Client: My target is a TM2 domain-containing protein from unclassified Bacteroidales, possibly just one domain of it.

The target sequence is: MRPELVQSFIMRYGECFDSATVIDVQNKISELDDSKFGILMTMNLQKPTIMLLIAILLGWERFFLDDIALGVIKVLTCYGIGIWWLVDIFTVTQRTYRHNYEKFNETLMFCR

My starting minibinder, 69 residues long, is: SHEAAAAHLIQTNIRIEIAEEIREFLEEELEETDDEFEEEDIEEELEVTEAALQINTNMRTILEAALAA

Predicted structure:
Amino acid sequence: MRPELVQSFIMRYGECFDSATVIDVQNKISELDDSKFGILMTMNLQKPTIMLLIAILLGWERFFLDDIALGVIKVLTCYGIGIWWLVDIFTVTQRTYRHNYEKFNETLMFCR
Amino acid sequence: SHEAAAAHLIQTNIRIEIAEEIREFLEEELEETDDEFEEEDIEEELEVTEAALQINTNMRTILEAALAA
């Protein structure tokens, strides 16, 4: 893939991955044909900063990270009297990175 | 129970206070930035923060009414 397309992808999605993972992602997309750029740019990844805000201010981040069942239980139990809410605040960034990398690898399967 | 609603109200008041502080911080950051991409990110963060503030404020009203009955 042309360097300018790789740069455009990283400018859009780079914050969605852990710094070490960004390098792996960049290397993998560099091996793809330029025609796959459109598919990659259709991904809906979650920004860690937005997920952190949602986790702190609402506690609803699990719904955006495809963890619907635990999200429902968390809300119905009143956030586990605050303990579950606090645990999720401290883990949300890593959960967001994991979700995004899984989504990228799923999308990458359609590019190969 | 009344005790669960009281605990939920305490959590809700904490979230409102945090949201107000985050909104104030982001509004200051937006005034200081001249980078178009940073400005766009801050505006998105403000939208989420303001929506969350509204939701928690509505919840506070509901919980206060429930506890007063």

What site does it cover?

Consultant: A mostly helical, hydrophobic patch. Two binder helices lie across target Ile50, Leu53, Ile56, Leu57, Leu58, Trp60, Tyr79 and Trp85, while target Lys47 offers a positive charge. Every structure and outcome here comes from computational prediction, with nothing measured in a lab.

Client: For the first step, what would you anticipate from aspartate in place of the binder's Gln11, glutamine in place of Arg15 and serine in place of Ile18?

Consultant: A steep predicted decline, with no reliable bound structure. Originally Gln11 grazes the target around Tyr79, Arg15 rests on target Leu57, Tyr79 and Trp85, and Ile18 on target Ile56 and Leu57. Shorter polar side chains probably cover this greasy surface poorly.

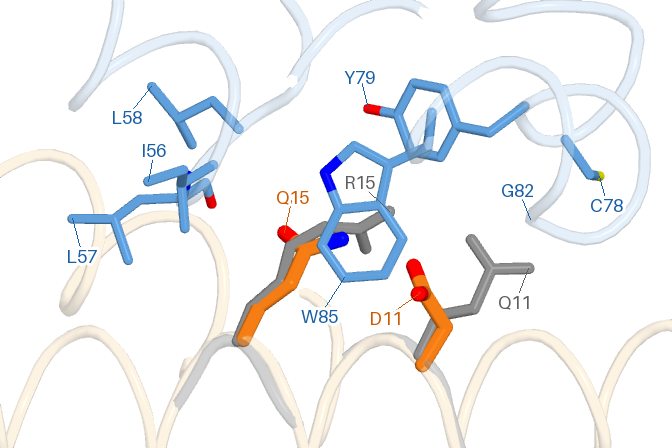
Glutamine in place of Arg15 and aspartate in place of Gln11 are overlaid on the earlier pose, with old side chains gray, new ones orange and target residues, including Leu57, Tyr79 and Trp85, blue. Only one of the repeated predictions is pictured each time, with dashes for its possible hydrogen bonds; only those that persist from model to model count as bonds in the text.

Client: Is isoleucine in place of Ala19, with alanine in place of Glu44 and leucine in place of Ile55, worth synthesizing?

Consultant: No, it is predicted to bind far worse, and no convincing complex forms. Ala19 normally meets target Leu57, Glu44 target Lys47 and Ile50, and Ile55 target Leu58 and Trp60. Crowding or the lost salt bridge to Lys47 could be responsible.

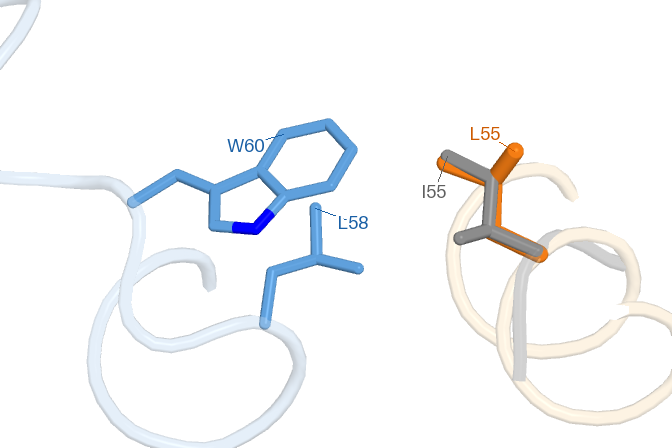
Leucine in place of Ile55 is overlaid on the earlier pose beside target Leu58 and Trp60.

Client: Does serine in place of Gln11, with methionine in place of Asn56, improve binding?

Consultant: No, predicted binding falls sharply, leaving the binder's placement uncertain. Gln11 makes only light contact, but Asn56 hydrogen-bonds to the backbone of target Leu57. Methionine's side chain cannot replace that bond, which may be the larger cost.

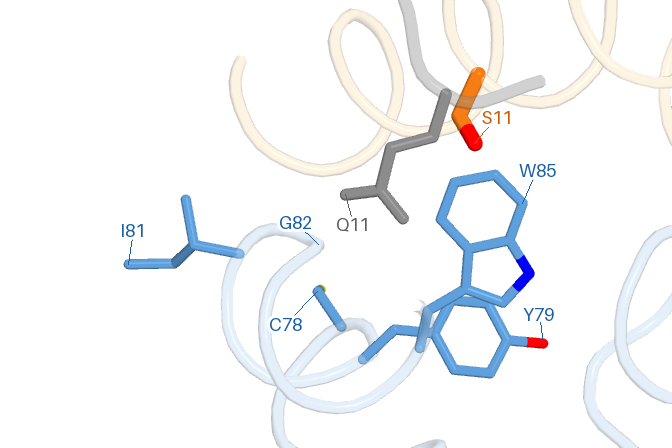
Serine in place of Gln11 appears near target Cys78, Tyr79 and Trp85.

Client: How is recognition affected by valine in place of Gln11, methionine in place of Glu45 and valine in place of Ile55?

Consultant: Predicted recognition suffers. Val11 turns a glancing contact into packing on target Trp85, Met45 keeps target Leu53, and Val55 keeps target Leu58 and Trp60. These contacts don't explain the loss, though the smaller Val55 may fill its space less well.

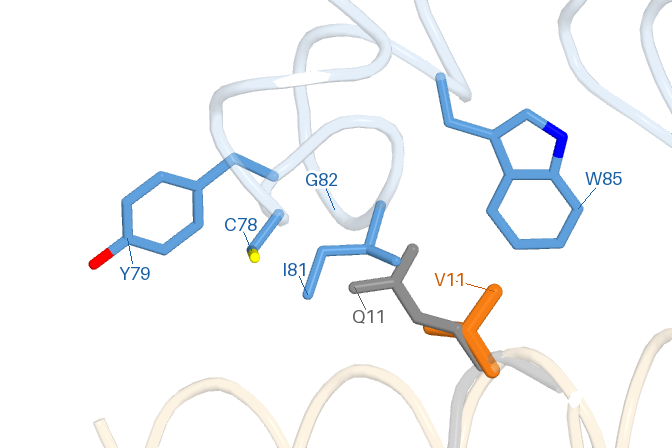
Valine in place of Gln11 is shown with target Tyr79, Gly82 and Trp85.

Client: Is methionine in place of Gln11, alone, an upgrade or a downgrade?

Consultant: Neither; it is modelled as a sideways move. Methionine settles against target Tyr79, which glutamine only brushes, but that apparently adds little. The starting sequence remains the best design so far.

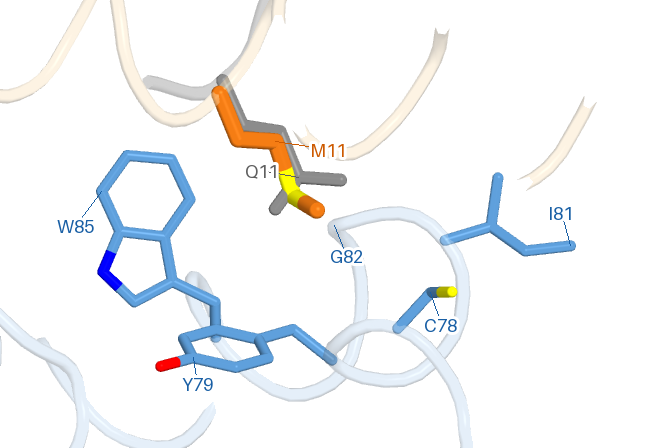
Methionine in place of Gln11 appears with target Cys78, Tyr79 and Trp85.

Client: What would you expect from histidine in place of Arg15 and leucine in place of Ile22?

Consultant: A predicted improvement, so both carry forward. His15 keeps arginine's contacts with target Leu57, Tyr79 and Trp85, adds Leu58, and hydrogen-bonds to Trp85 and the Leu57 backbone. Leu22 only skims target Leu53 and Leu57, where isoleucine sits firmly. Binder Ala7, Ile18 and Val48 also gain contacts with target Cys78, Trp85 and Leu53, respectively. A compact ring with polar nitrogens plausibly suits this spot, although neither mutation is tested alone.

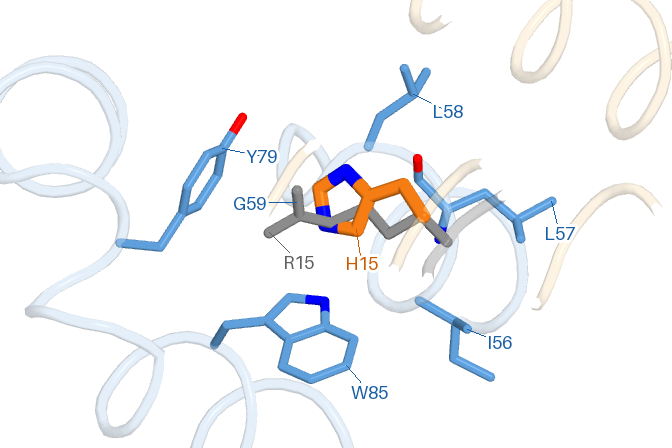
Histidine in place of Arg15 is shown among target Leu57, Leu58, Tyr79 and Trp85.

Client: Is it worth making that design with phenylalanine in place of Ile14, methionine in place of Leu22 and leucine in place of Ala52?

Consultant: No, expected binding is much worse, with no dependable arrangement to inspect. Ile14 and Leu22 touch the target only lightly, whereas Ala52 sits against target Leu57 and Leu58. A leucine there may push the partners apart.

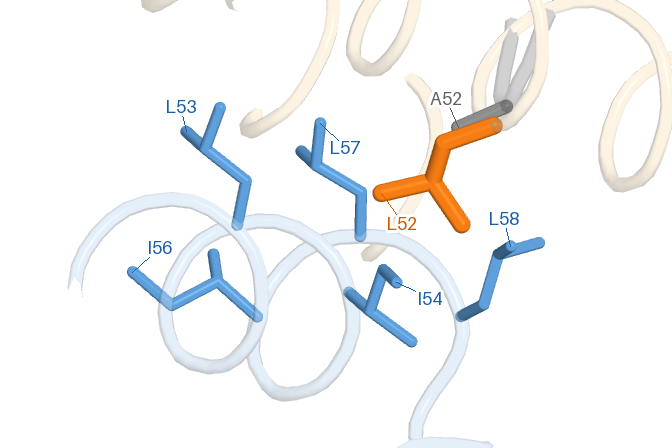
Leucine in place of Ala52 is overlaid on the earlier pose near target Leu57 and Leu58.

Client: Do methionine in place of Gln11, glycine in place of Ala19 and phenylalanine in place of Leu26 help?

Consultant: Yes, computed binding goes up, and all three join the best design so far. Gln11 by now lies against target Tyr79 and Trp85; methionine keeps both and adds Gly82. Phe26 reaches target Leu53, where leucine has no steady partner, while Gly19 largely gives up alanine's contact with target Leu57. Binder His8 also gains target Cys78, and Leu22 firms up against target Leu57. Broader hydrophobic coverage may explain the gain, but no single mutation can claim it.

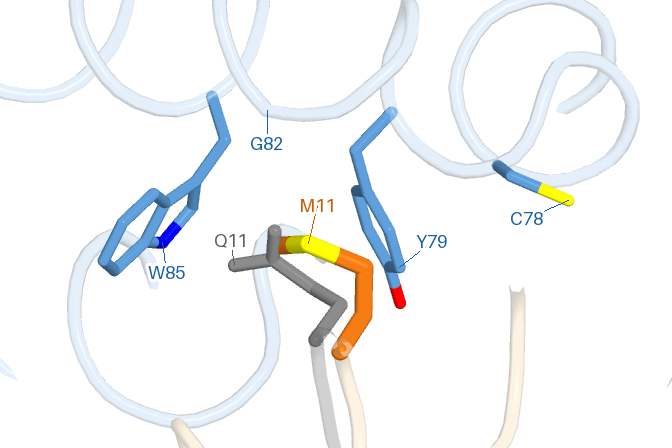
Methionine in place of Gln11 is drawn with target Tyr79, Gly82 and Trp85.

Client: What does valine in place of the binder's Thr49 do to recognition?

Consultant: Predicted recognition is essentially the same, so threonine stays. Valine swaps a hydroxyl for a methyl, keeping target Leu57 and adding Leu53. An extra contact need not mean a better design.

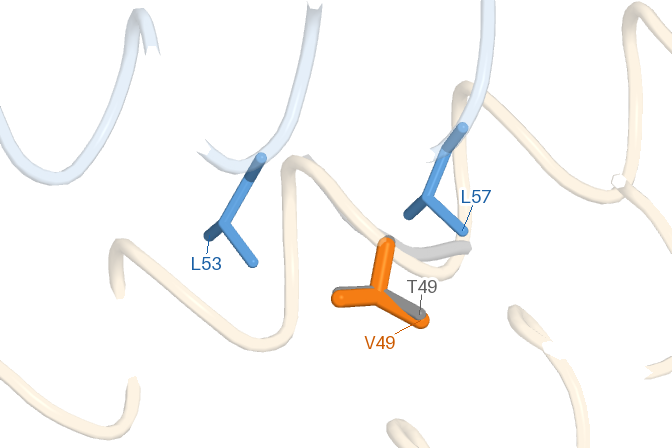
Valine in place of binder Thr49 appears beside target Leu53 and Leu57.

Client: Is glycine in place of Ala52 an upgrade or a downgrade?

Consultant: A large predicted downgrade. Alanine's methyl nestles against target Leu57 and Leu58, but glycine scarcely reaches Leu58, and binder Ile18 loses target Leu57 too. Removing the methyl probably leaves a gap, and glycine may also loosen the helix.

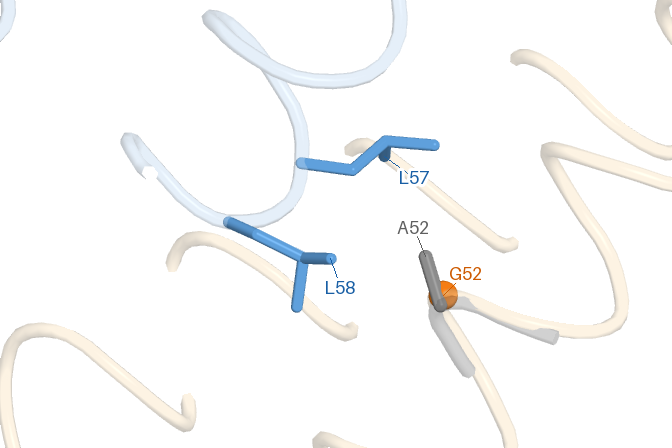
Glycine in place of Ala52 is shown with target Leu57 and Leu58.

Client: What do you anticipate from leucine in place of Glu45 together with valine in place of binder Thr49?

Consultant: Essentially no predicted change, so neither is kept. Leu45 meets target Leu53 as glutamate does, and Val49 adds that residue to its Leu57 contact, but binder Phe26 loses it. The side chains may simply be trading the same surface.

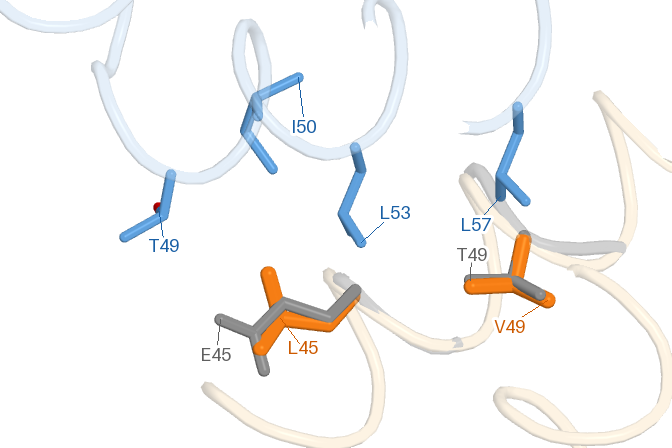
Leucine in place of Glu45 and valine in place of binder Thr49 appear near target Ile50, Leu53 and Leu57.

Client: Is phenylalanine in place of Leu63 worth synthesizing for tighter binding?

Consultant: Likely yes; predicted binding improves, making this the best design so far. Neither side chain touches the target consistently, so the contacts don't explain it. An effect on the binder's own fold is possible.

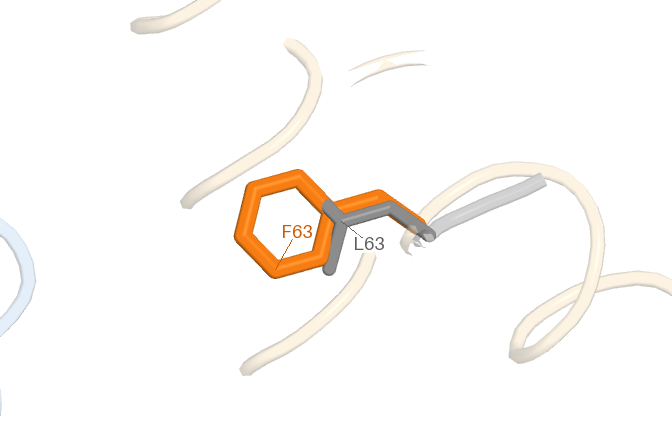
Phenylalanine in place of Leu63 is shown with no target residue near enough to draw.

Client: Does leucine in place of both Ile18 and Phe26 make it bind better?

Consultant: No, modelled binding stays about level, and neither carries forward. Leu18 keeps target Trp85 but loses Leu57, and Leu26 lets go of target Leu53. Binder Leu22 shifts from target Leu57 to Leu53, perhaps compensating, while binder His8 loses a hydrogen bond to the backbone of target Val75. These contacts seem to allow some rearrangement.

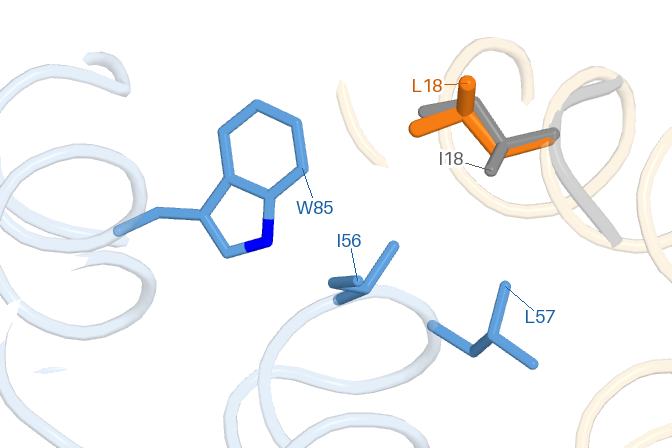
Leucine in place of Ile18 appears with target Ile56, Leu57 and Trp85.

Client: How does glutamate in place of Ile55 affect recognition?

Consultant: Predicted recognition suffers badly, and no credible complex emerges. Isoleucine lies against target Leu58 and Trp60. A carboxylate there would probably shed water without finding an opposite charge to repay the cost.

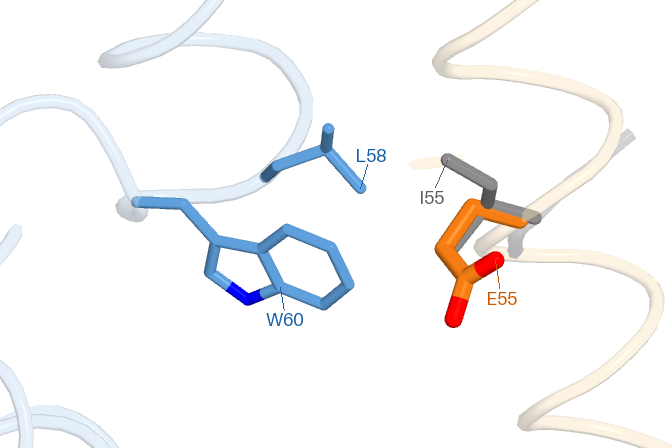
Glutamate in place of Ile55 is overlaid on the earlier pose beside target Leu58 and Trp60.

Client: Upgrade or downgrade: asparagine in place of Glu44 with aspartate in place of Glu45?

Consultant: A severe predicted downgrade, with no trustworthy placement. Asparagine lacks the charge that pairs Glu44 with target Lys47. Both replacements are also shorter, so they may miss target Ile50 and Leu53, on which the glutamates lean.

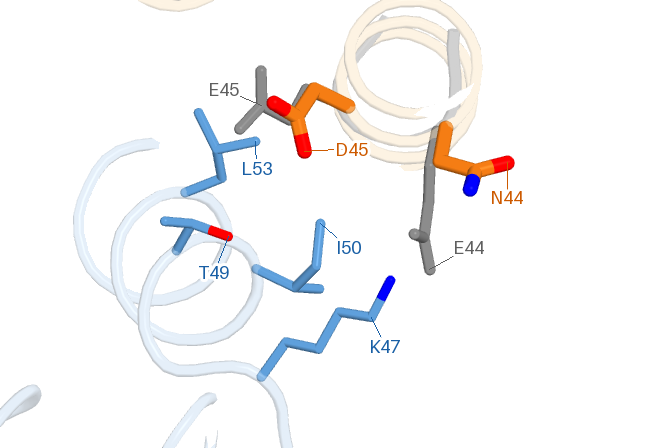
Asparagine in place of Glu44 and aspartate in place of Glu45 are overlaid on the earlier pose near target Lys47, Ile50 and Leu53.

Client: What would you expect from serine in place of Ala7, arginine in place of Leu22 and leucine in place of Glu44?

Consultant: A large predicted decline, with the bound arrangement unresolved. Beforehand, Ala7 touches target Cys78, Leu22 target Leu57, and Glu44 target Lys47 and Ile50. This step puts a charge at a hydrophobic contact and removes one from a salt bridge; either could hurt.

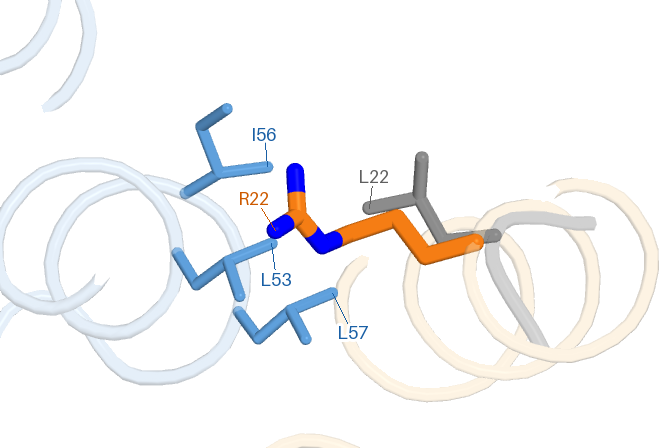
Arginine in place of Leu22 is overlaid on the earlier pose near target Leu53, Ile56 and Leu57.

Client: Is phenylalanine in place of His15, with leucine in place of Ala52, worth making?

Consultant: No, it is expected to bind far worse and finds no clear docking position. Phenylalanine cannot make histidine's hydrogen bonds to target Leu57 and Trp85, and leucine may overfill alanine's space against target Leu57 and Leu58. Their effects can't be separated.

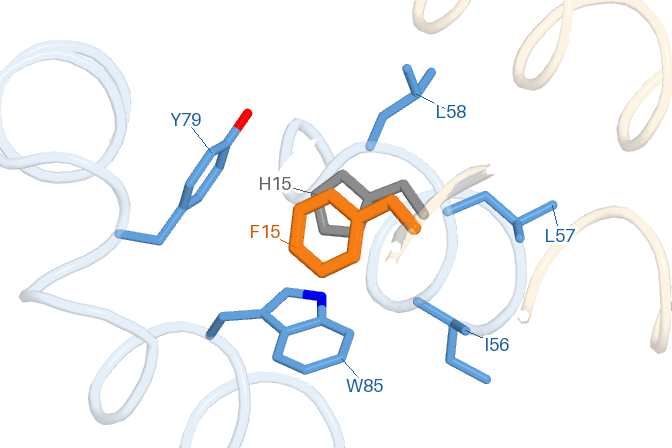
Phenylalanine in place of His15 is overlaid on the earlier pose among target Leu57, Tyr79 and Trp85.

Client: Do tyrosine in place of His15, histidine in place of Glu44 and lysine in place of Ala52 improve binding?

Consultant: No, computed binding drops steeply, and the new contacts are too uncertain to read. Tyrosine may be too long for His15's hydrogen bonds, histidine probably forfeits the salt bridge to target Lys47, and lysine brings bulk and charge where alanine meets target leucines.

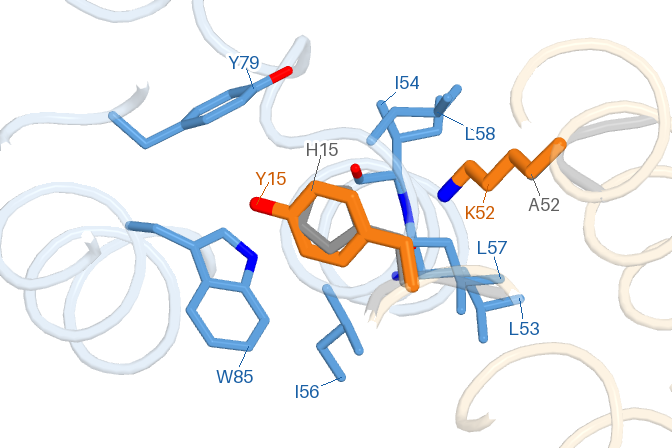
Tyrosine in place of His15 and lysine in place of Ala52 are overlaid on the earlier pose near target Leu57, Leu58 and Trp85.

Client: Which design comes out best overall?

Consultant: The one carrying Met11, His15, Gly19, Leu22, Phe26 and Phe63. It is predicted to bind far better than the start, with a confidently modelled interface.

Its sequence is: SHEAAAAHLIMTNIHIEIGEELREFFEEELEETDDEFEEEDIEEELEVTEAALQINTNMRTIFEAALAA

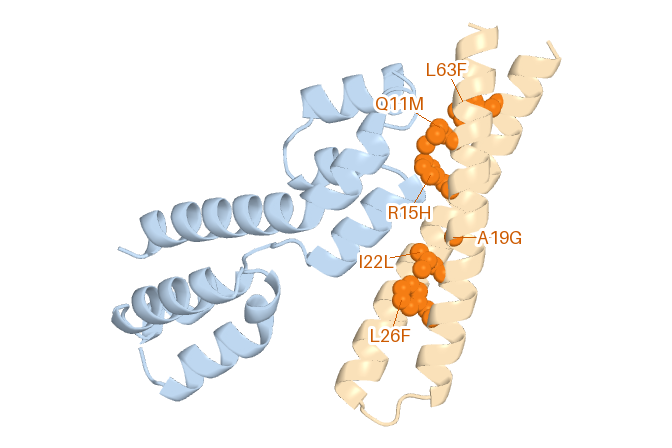
The whole final complex shows the target in pale blue and the binder in pale orange, with side chains that differ from the start as orange spheres.

Client: So what does this target want from a binder?

Consultant: The predictions favor close hydrophobic coverage around target Leu57, with a few well-placed polar groups. On the binder's first helix, that means compact, hydrogen-bonding His15, with Met11 against target Tyr79 and Trp85 and nonpolar side chains at 18, 22 and 26, where some variation is tolerated. Binder Ala7 and His8 extend the interface to target Cys78.

On the second helix, they favor small Ala52 and hydrophobic Ile55, the contacts best supported by single mutations. They also favor keeping Glu44 opposite target Lys47 and Asn56 at the target Leu57 backbone, though that evidence comes from combined mutations. Binder Val48 and Met59 add nonpolar cover, positions 45 and 49 accept leucine and valine without benefit, and Phe63 helps for unexplained reasons.

They argue against glycine at 52 and glutamate at 55 and, less certainly, against bulk at 52, larger rings at 15, charge at 22 and losing the acid at 44.